# Editing a nanobody against a Stramenopiles CS domain-containing protein

The target, a CS domain-containing protein from Stramenopiles: MVATPRFHVTQDAAWVFVHVHVPFVRVSDMEFYVDNVDFTFFCKPYLLKLHFPHEVVDDELAKAVYDPNKENGTIVVHLPKKEPGQEFPDLDIPTSNGVSE

The starting binder, a nanobody (VHH): EVQLVESGGGVVQPGGSLRLSCAASGSTFTILASAWYRQAPGKQRELVALIMSSGLIISADSVKGRFTISRVNAKDTVYLQMNSLRPEDTALYYCYMKVDEGGDEIEYWGQGTLVTVSS

Modelled complex:
Amino acid sequence: MVATPRFHVTQDAAWVFVHVHVPFVRVSDMEFYVDNVDFTFFCKPYLLKLHFPHEVVDDELAKAVYDPNKENGTIVVHLPKKEPGQEFPDLDIPTSNGVSE
Amino acid sequence: EVQLVESGGGVVQPGGSLRLSCAASGSTFTILASAWYRQAPGKQRELVALIMSSGLIISADSVKGRFTISRVNAKDTVYLQMNSLRPEDTALYYCYMKVDEGGDEIEYWGQGTLVTVSS
Repeated sequence: MVATPRFHVTQDAAWVFVHVHVPFVRVSDMEFYVDNVDFTFFCKPYLLKLHFPHEVVDDELAKAVYDPNKENGTIVVHLPKKEPGQEFPDLDIPTSNGVSE
Repeated sequence: EVQLVESGGGVVQPGGSLRLSCAASGSTFTILASAWYRQAPGKQRELVALIMSSGLIISADSVKGRFTISRVNAKDTVYLQMNSLRPEDTALYYCYMKVDEGGDEIEYWGQGTLVTVSS
């Protein structure tokens, strides 16, 4: 059984920030995957898949910040933009079961 | 079986720096994640920083920009560089590793090394 966590996405000139609200999980059980425009976060029972309109940099530069006190546990994933200055519209829409072109 | 040995704790003044290290030893294992946790008196143990086998780093908000986790895979060793130390960083610091050992995912904890930040 998986659930979609509450989330929102923000950005600045160089970074996309994915804020994931994950109450009552262990940080050591979290998994993250980034592949160009696709982001996946998994931490049982939570699964979040996002499809960005523009590319982010590969996994080796991604990092995250965890606050156990914010909304009973919030992780913010920092994803560097491949092209700094690129505006990322429509960031709050999770990927459906069928991925459109 | 895996053993974790921590070192580098001590007493420093505010604004000072310390470097903690934690070495893993034992029979065949693969490190899946390494981390530092801390526990101050009267508080619950909390994450300081974690590094995954992929290299992805998760840091606690309270230490972001001041503490840096790193590893040297050839030595099975994880480090915590602590800069700009504050009195609220005073705690017992624990090394944590999640490993794959014979197909099982097993978590190990060190005994803790004490960090005291006081004037």

The site includes a helix and its flanks, from target Arg26 to Phe32, and a strand from Lys63 to Asp67, with Ala62, Ile75 and Val77 nearby. The binder's CDR2 pairs with that strand backbone to backbone, while CDR3 meets target Arg26, Ser28 and Asp29. Residues are numbered sequentially along each chain, not by an antibody scheme.

Nothing here is measured: all structures and binding effects are computational predictions. Each round makes one edit to the working design, the best design so far.

## CDR2 and CDR3 side chains

Round 1 makes M52V in CDR2, where the binder's methionine rests against target Met30 and Phe32. Carrying M52V, the binder is predicted to bind worse than the working design, so Met52 stays. Valine only grazes target Met30 and Glu31, and is probably too short to reach Phe32.

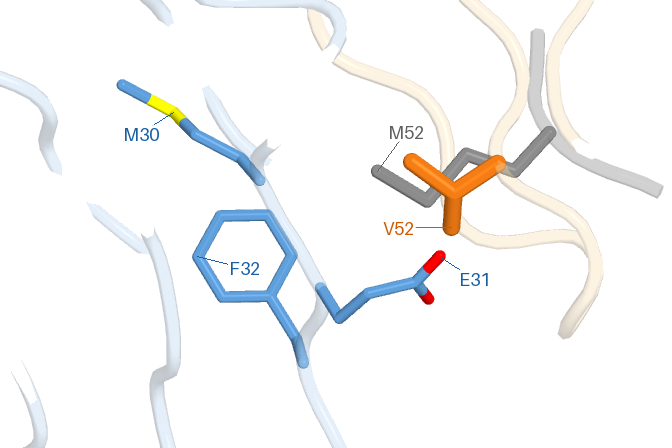
M52V beside target Met30, Glu31 and Phe32, with the old side chain gray, the new one orange and target residues blue. Only one of the repeated predictions is pictured each time, with dashes for its possible hydrogen bonds; only those that persist from model to model count as bonds in the text.

Round 2 tries Y96E in CDR3. The binder's tyrosine lies against target Ser28 and hydrogen-bonds to it. Judged against the working design, the variant's predicted hold is far looser, and the edit is dropped. Glutamate finds no lasting contact with the target. Besides losing the tyrosine's interactions, it may bring an unwelcome negative charge toward target Asp29.

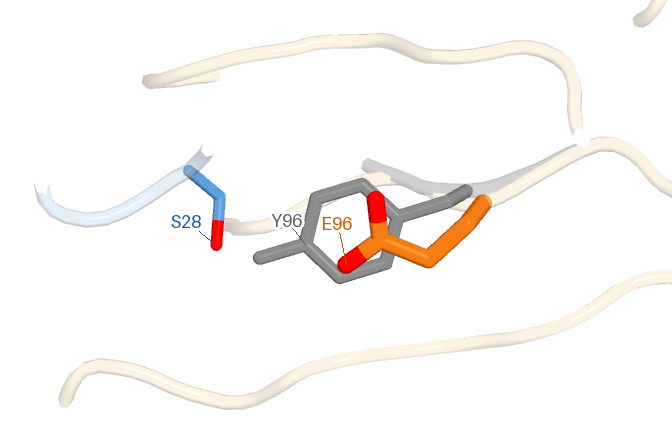
Y96E with target Ser28.

Round 3 brings L56F to CDR2, where the leucine touches only target Phe32. Predicted affinity is improved, and L56F joins the working design. Phenylalanine keeps the Phe32 contact and adds target Ala62, Lys63 and Ala64. A nonpolar side chain with more reach likely helps by covering the surface between Phe32 and the paired strand.

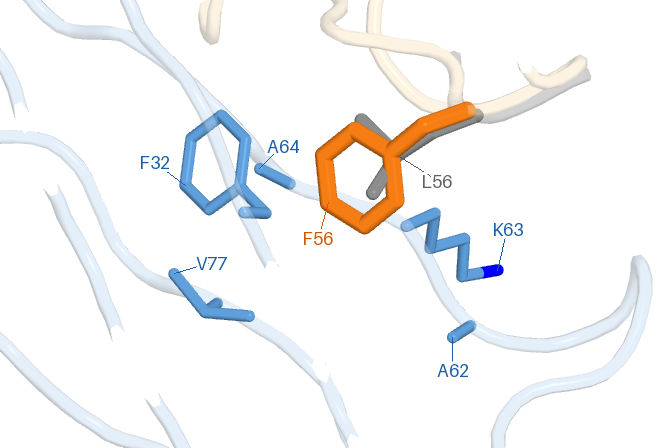
L56F with target Phe32, Ala62, Lys63, Ala64 and Val77.

Round 4 makes F56K, putting a lysine where the ring spans target Phe32 and Ala62 to Ala64. The computed call is far worse, so Phe56 stays. Lysine still touches target Phe32, hydrogen-bonds to its backbone and forms a salt bridge with target Asp58, while binder Ile58 shifts from Phe32 to Met30. Exposed polar bonds compete with water, and these apparently cannot repay the lost nonpolar packing.

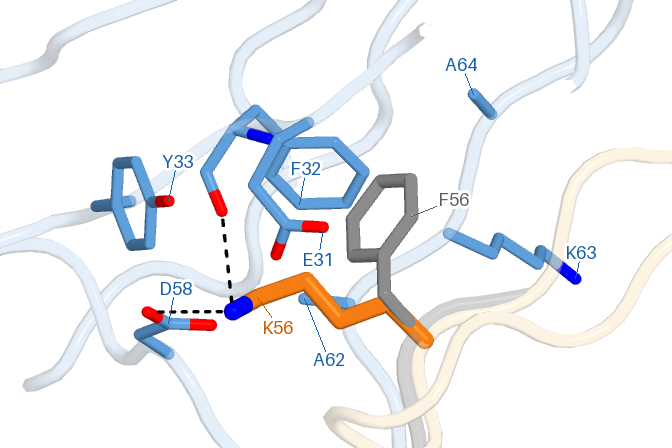
F56K with target Phe32, Asp58 and Ala62 to Ala64.

Round 5 tries Y96G, removing the side chain that touches and hydrogen-bonds to target Ser28. With glycine, the binder is expected to bind worse than the working design, and Tyr96 is kept. Gly96 has no stable target contact. The loss is smaller than with glutamate, which suggests that the tyrosine is useful and that an acid here carries an extra cost.

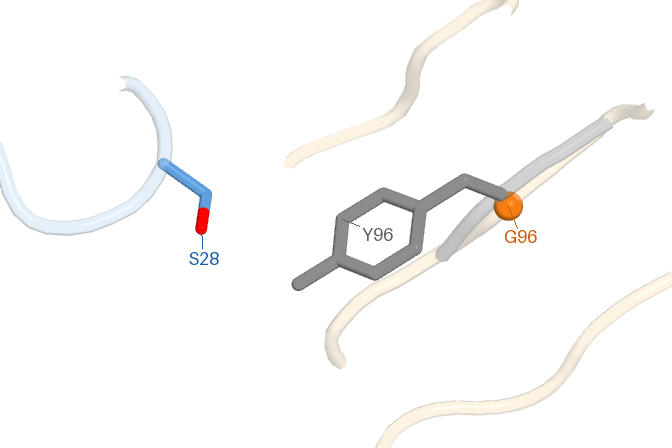
Y96G with target Ser28.

## CDR1

Round 6 makes A33R, at a binder alanine that has no consistent contact with the target. The variant's modelled hold is firmer than the working design's, and A33R is carried forward alongside L56F. Arginine hydrogen-bonds to the backbone of target Ser28 and Met30 and forms a salt bridge with Glu31. The likely benefit is a hydrogen-bond donor long enough to reach the target's backbone.

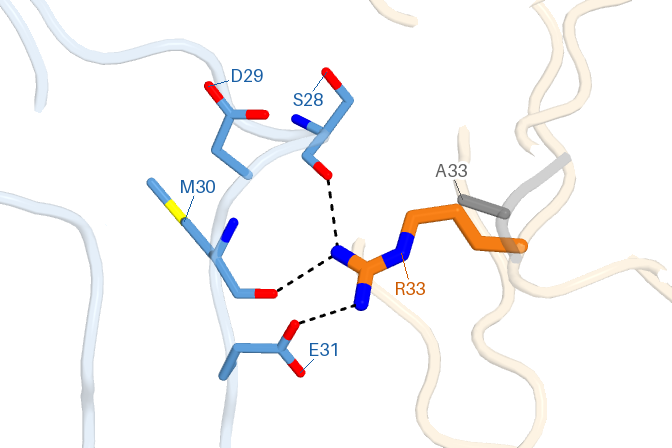
A33R with target Ser28, Asp29, Met30 and Glu31.

## CDR2 along the target strand

Round 7 tries I57L, at a binder residue whose backbone hydrogen-bonds to that of target Ala64. Predicted affinity is essentially unaltered, and Ile57 remains. Leucine makes the same bond. Because this contact uses main-chain atoms, swapping similar side chains probably matters little.

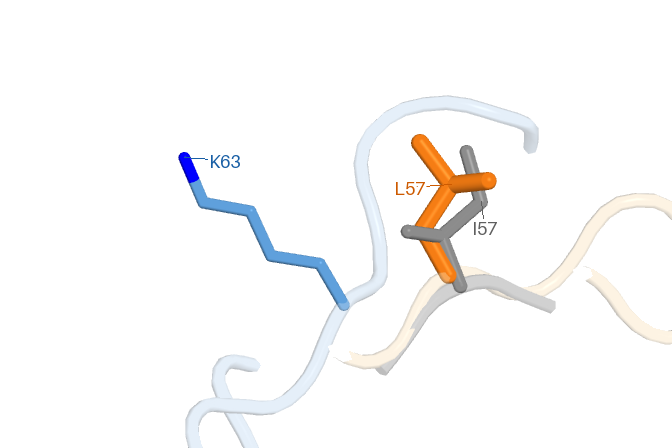
I57L with target Lys63.

Round 8 makes F56M, exchanging the ring on target Phe32, Ala62, Lys63 and Ala64 for a flexible chain. The prediction is no real difference, so the working design keeps Phe56. Methionine touches all of these except Ala64. This suggests that the position needs nonpolar reach more than an aromatic ring.

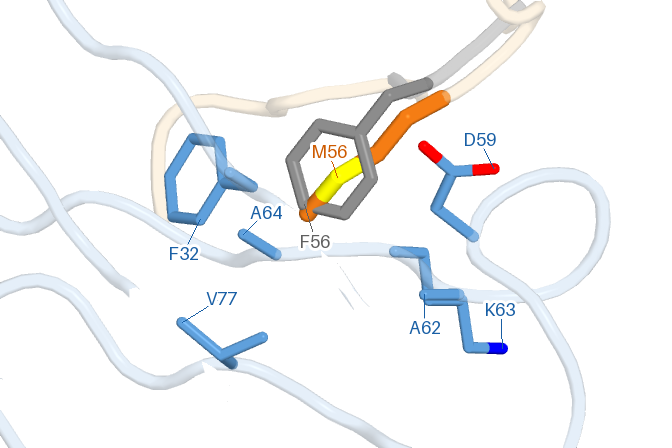
F56M with target Phe32, Ala62, Lys63 and Ala64.

Round 9 turns to I58H. The binder's isoleucine sits among target Val27, Phe32, Ala64 and Ile75. Carrying histidine, the binder is predicted to bind far worse, and the edit is discarded. The variant cannot be placed reliably on the target, so its contacts are unknown. A polar ring plausibly fits this nonpolar pocket poorly in both shape and chemistry.

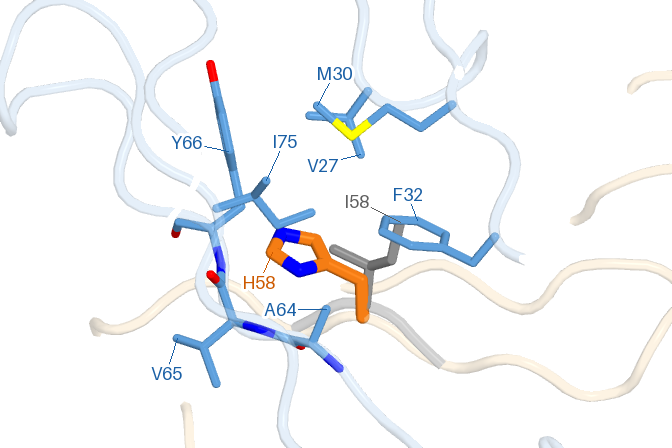
I58H laid onto the earlier design's pose, with target Val27, Phe32, Ala64 and Ile75.

Round 10 tries S59R, where the binder's serine forms backbone hydrogen bonds with target Ala64 and Tyr66. Against the working design, the computed hold is looser, and Ser59 stays. Those bonds survive, and binder Phe56 gains a contact with target Val77. However, the arginine lies close to target Lys63, and repulsion between the positive charges is the likely cost.

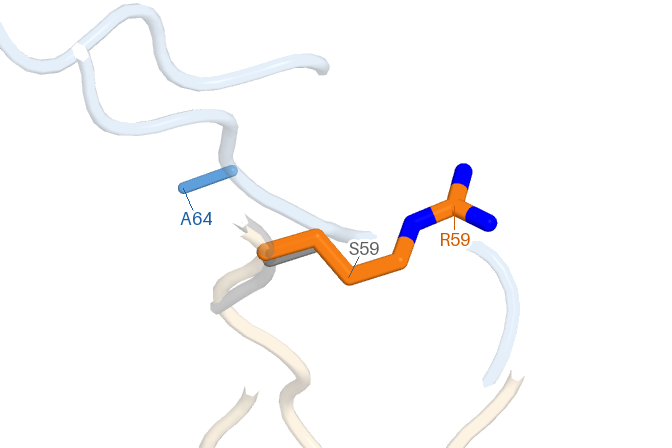
S59R with target Ala64.

Round 11 makes I58V, trimming a carbon from the side chain that meets target Val27, Phe32, Ala64 and Ile75. Expected affinity is about the same, so Ile58 is retained. Valine touches the same residues, and binder Leu50 picks up a contact with target Val27. Valine and isoleucine both branch at the beta carbon, next to the backbone, which probably preserves the fit.

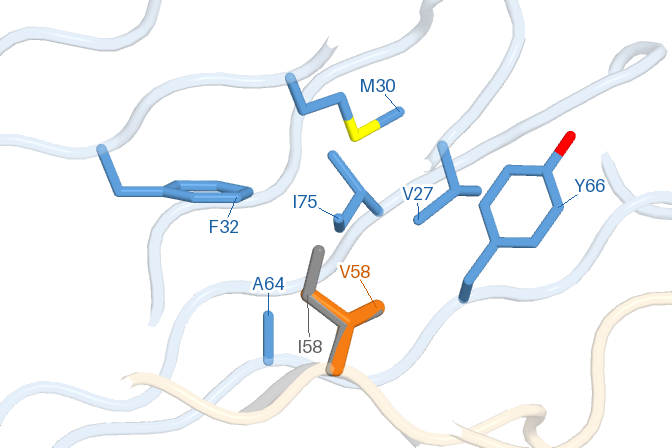
I58V with target Val27, Phe32, Ala64 and Ile75.

Round 12 tries I58L, putting an isomer of isoleucine into the pocket of target Val27, Phe32, Ala64 and Ile75. The computed call is worse, and Ile58 stays. Leucine lies along target Ala64, Val65 and Tyr66 and loses the rest of the pocket. Its size and greasiness resemble isoleucine's, so the moved branch point is the likely cause.

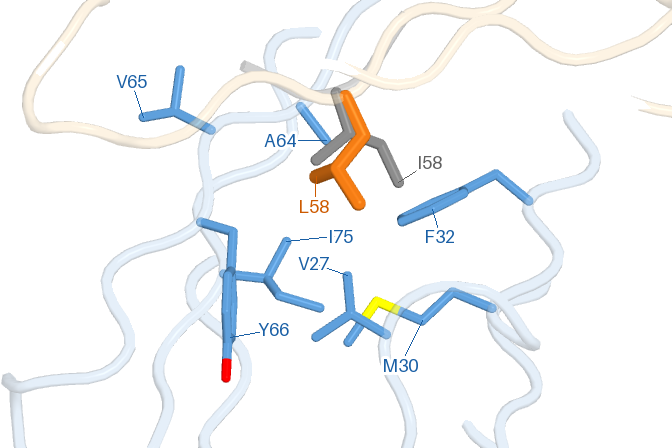
I58L with target Val27, Phe32, Ala64 to Tyr66 and Ile75.

Round 13 makes F56Y, adding a hydroxyl to the ring that covers target Phe32 and Ala62 to Ala64. With tyrosine, the binder is predicted to bind far worse, and Phe56 is kept. The modelled pose changes: Tyr56 lies on the target's Phe42 and Leu47, and binder Met52 touches target Glu31. Binder Ile58 loses target Phe32, Ala64 and Ile75. The original patch may have no room or hydrogen-bond partner for the hydroxyl.

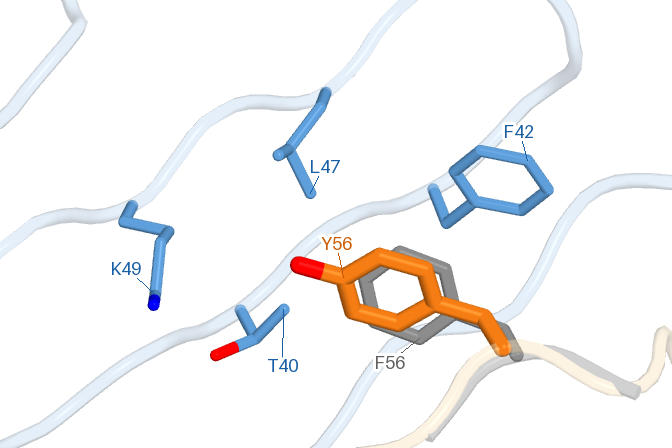
F56Y with the old binder laid onto the new pose, beside target Thr40, Phe42, Leu47 and Lys49.

Round 14 tries I58F, replacing the isoleucine that contacts target Val27, Phe32, Ala64 and Ile75. Compared with the working design, the variant's predicted hold is much looser, and the edit is set aside. No dependable binding pose emerges. Since phenylalanine is nonpolar too, the trouble is probably the bulk and shape of its ring.

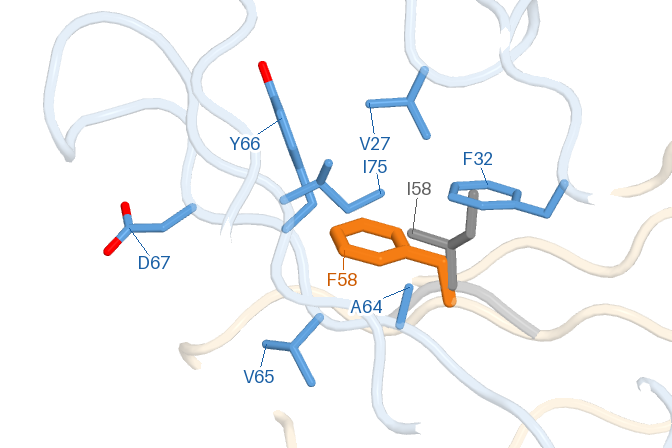
I58F laid onto the earlier design's pose, with target Val27, Phe32, Ala64 and Ile75.

Round 15 makes F56D, substituting aspartate for the ring on target Phe32 and Ala62 to Ala64. Predicted affinity is severely compromised, so Phe56 remains. The variant's placement is too uncertain to read contacts from. Being short and charged, aspartate presumably supplies neither the reach nor the nonpolar surface that suits this patch.

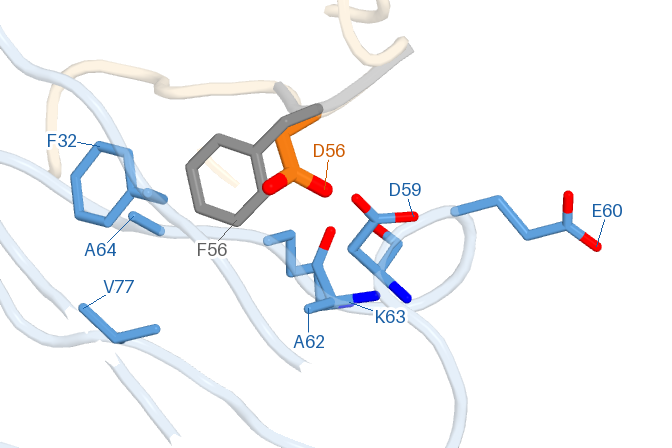
F56D laid onto the earlier design's pose, with target Phe32, Asp59, Glu60 and Ala62 to Ala64.

## Around the target helix

Round 16 tries R33Q. The binder's arginine hydrogen-bonds to the backbone of target Ser28 and Met30 and pairs with Glu31. The computed call is no clear difference, and Arg33 stays. Glutamine rests against target Ser28 and keeps the bond to its backbone. The salt bridge therefore seems dispensable, and reaching Ser28 may be what matters.

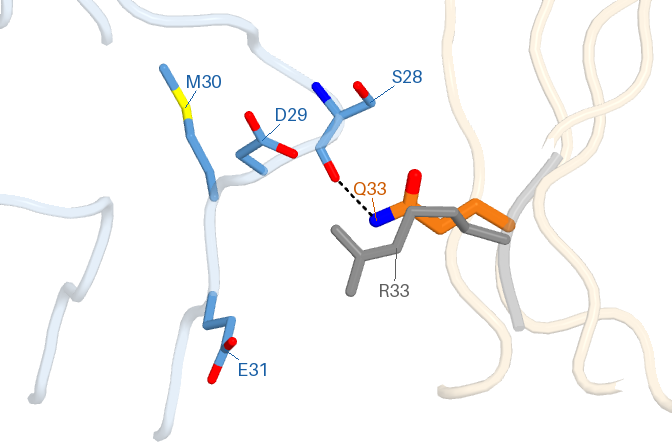
R33Q with target Ser28, Asp29, Met30 and Glu31.

Round 17 makes L50A in CDR2, where the working design's leucine touches target Ser28. Carrying L50A, the binder is expected to bind far worse, so Leu50 is kept. Alanine only brushes target Val27. Binder Met52 also loses target Phe32, and binder Ile58 loses target Ala64. The leucine's bulk probably supports the packing of its neighbors as well as its own.

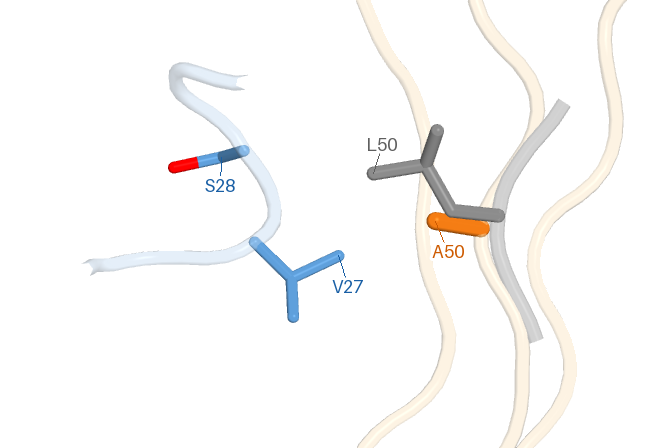
L50A with target Val27 and Ser28.

Round 18 tries I58R, at the isoleucine surrounded by target Val27, Phe32, Ala64 and Ile75. Judged against the working design, the modelled hold is far looser, and Ile58 stays. The prediction settles on no trustworthy arrangement of the complex. Burying a long, charged side chain in a compact nonpolar pocket would likely be costly.

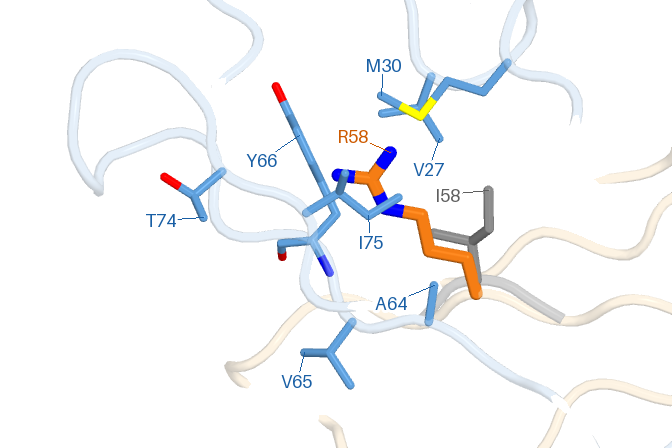
I58R laid onto the earlier design's pose, with target Val27, Ala64, Tyr66 and Ile75.

## The whole interface

The best design overall carries L56F and A33R, and is predicted to bind far better than the start, with a confidently modelled interface.

Its sequence: EVQLVESGGGVVQPGGSLRLSCAASGSTFTILRSAWYRQAPGKQRELVALIMSSGFIISADSVKGRFTISRVNAKDTVYLQMNSLRPEDTALYYCYMKVDEGGDEIEYWGQGTLVTVSS

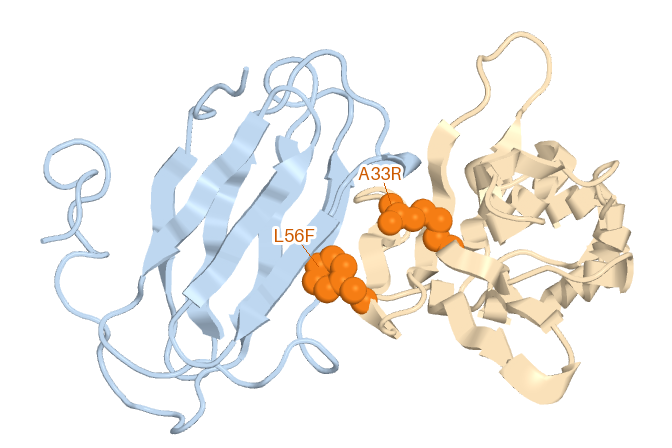
The whole final complex, with the target pale blue, the binder pale orange and the side chains changed by A33R and L56F as orange spheres.

The predictions favor a binder whose CDR2 backbone, at positions 57 and 59, pairs with target Ala64 and Tyr66 while nonpolar side chains gather around target Phe32. Binder position 58 needs a compact, beta-branched residue, isoleucine or valine. Position 56 needs nonpolar reach, from phenylalanine or methionine. Leu50 and Met52 both fare better than the shorter residues tried in their place.

At the target helix, the predictions favor a long hydrogen-bond donor at binder position 33, arginine or glutamine, and Tyr96 against target Ser28. Binder Lys98 and Glu107 form salt bridges with target Asp29 and Arg26, respectively, though no edit tests their value.

The same predictions argue against leucine, rings or charge at binder position 58, charge or a tyrosine hydroxyl at 56, glutamate or glycine at 96, and a positive charge at 59, beside target Lys63.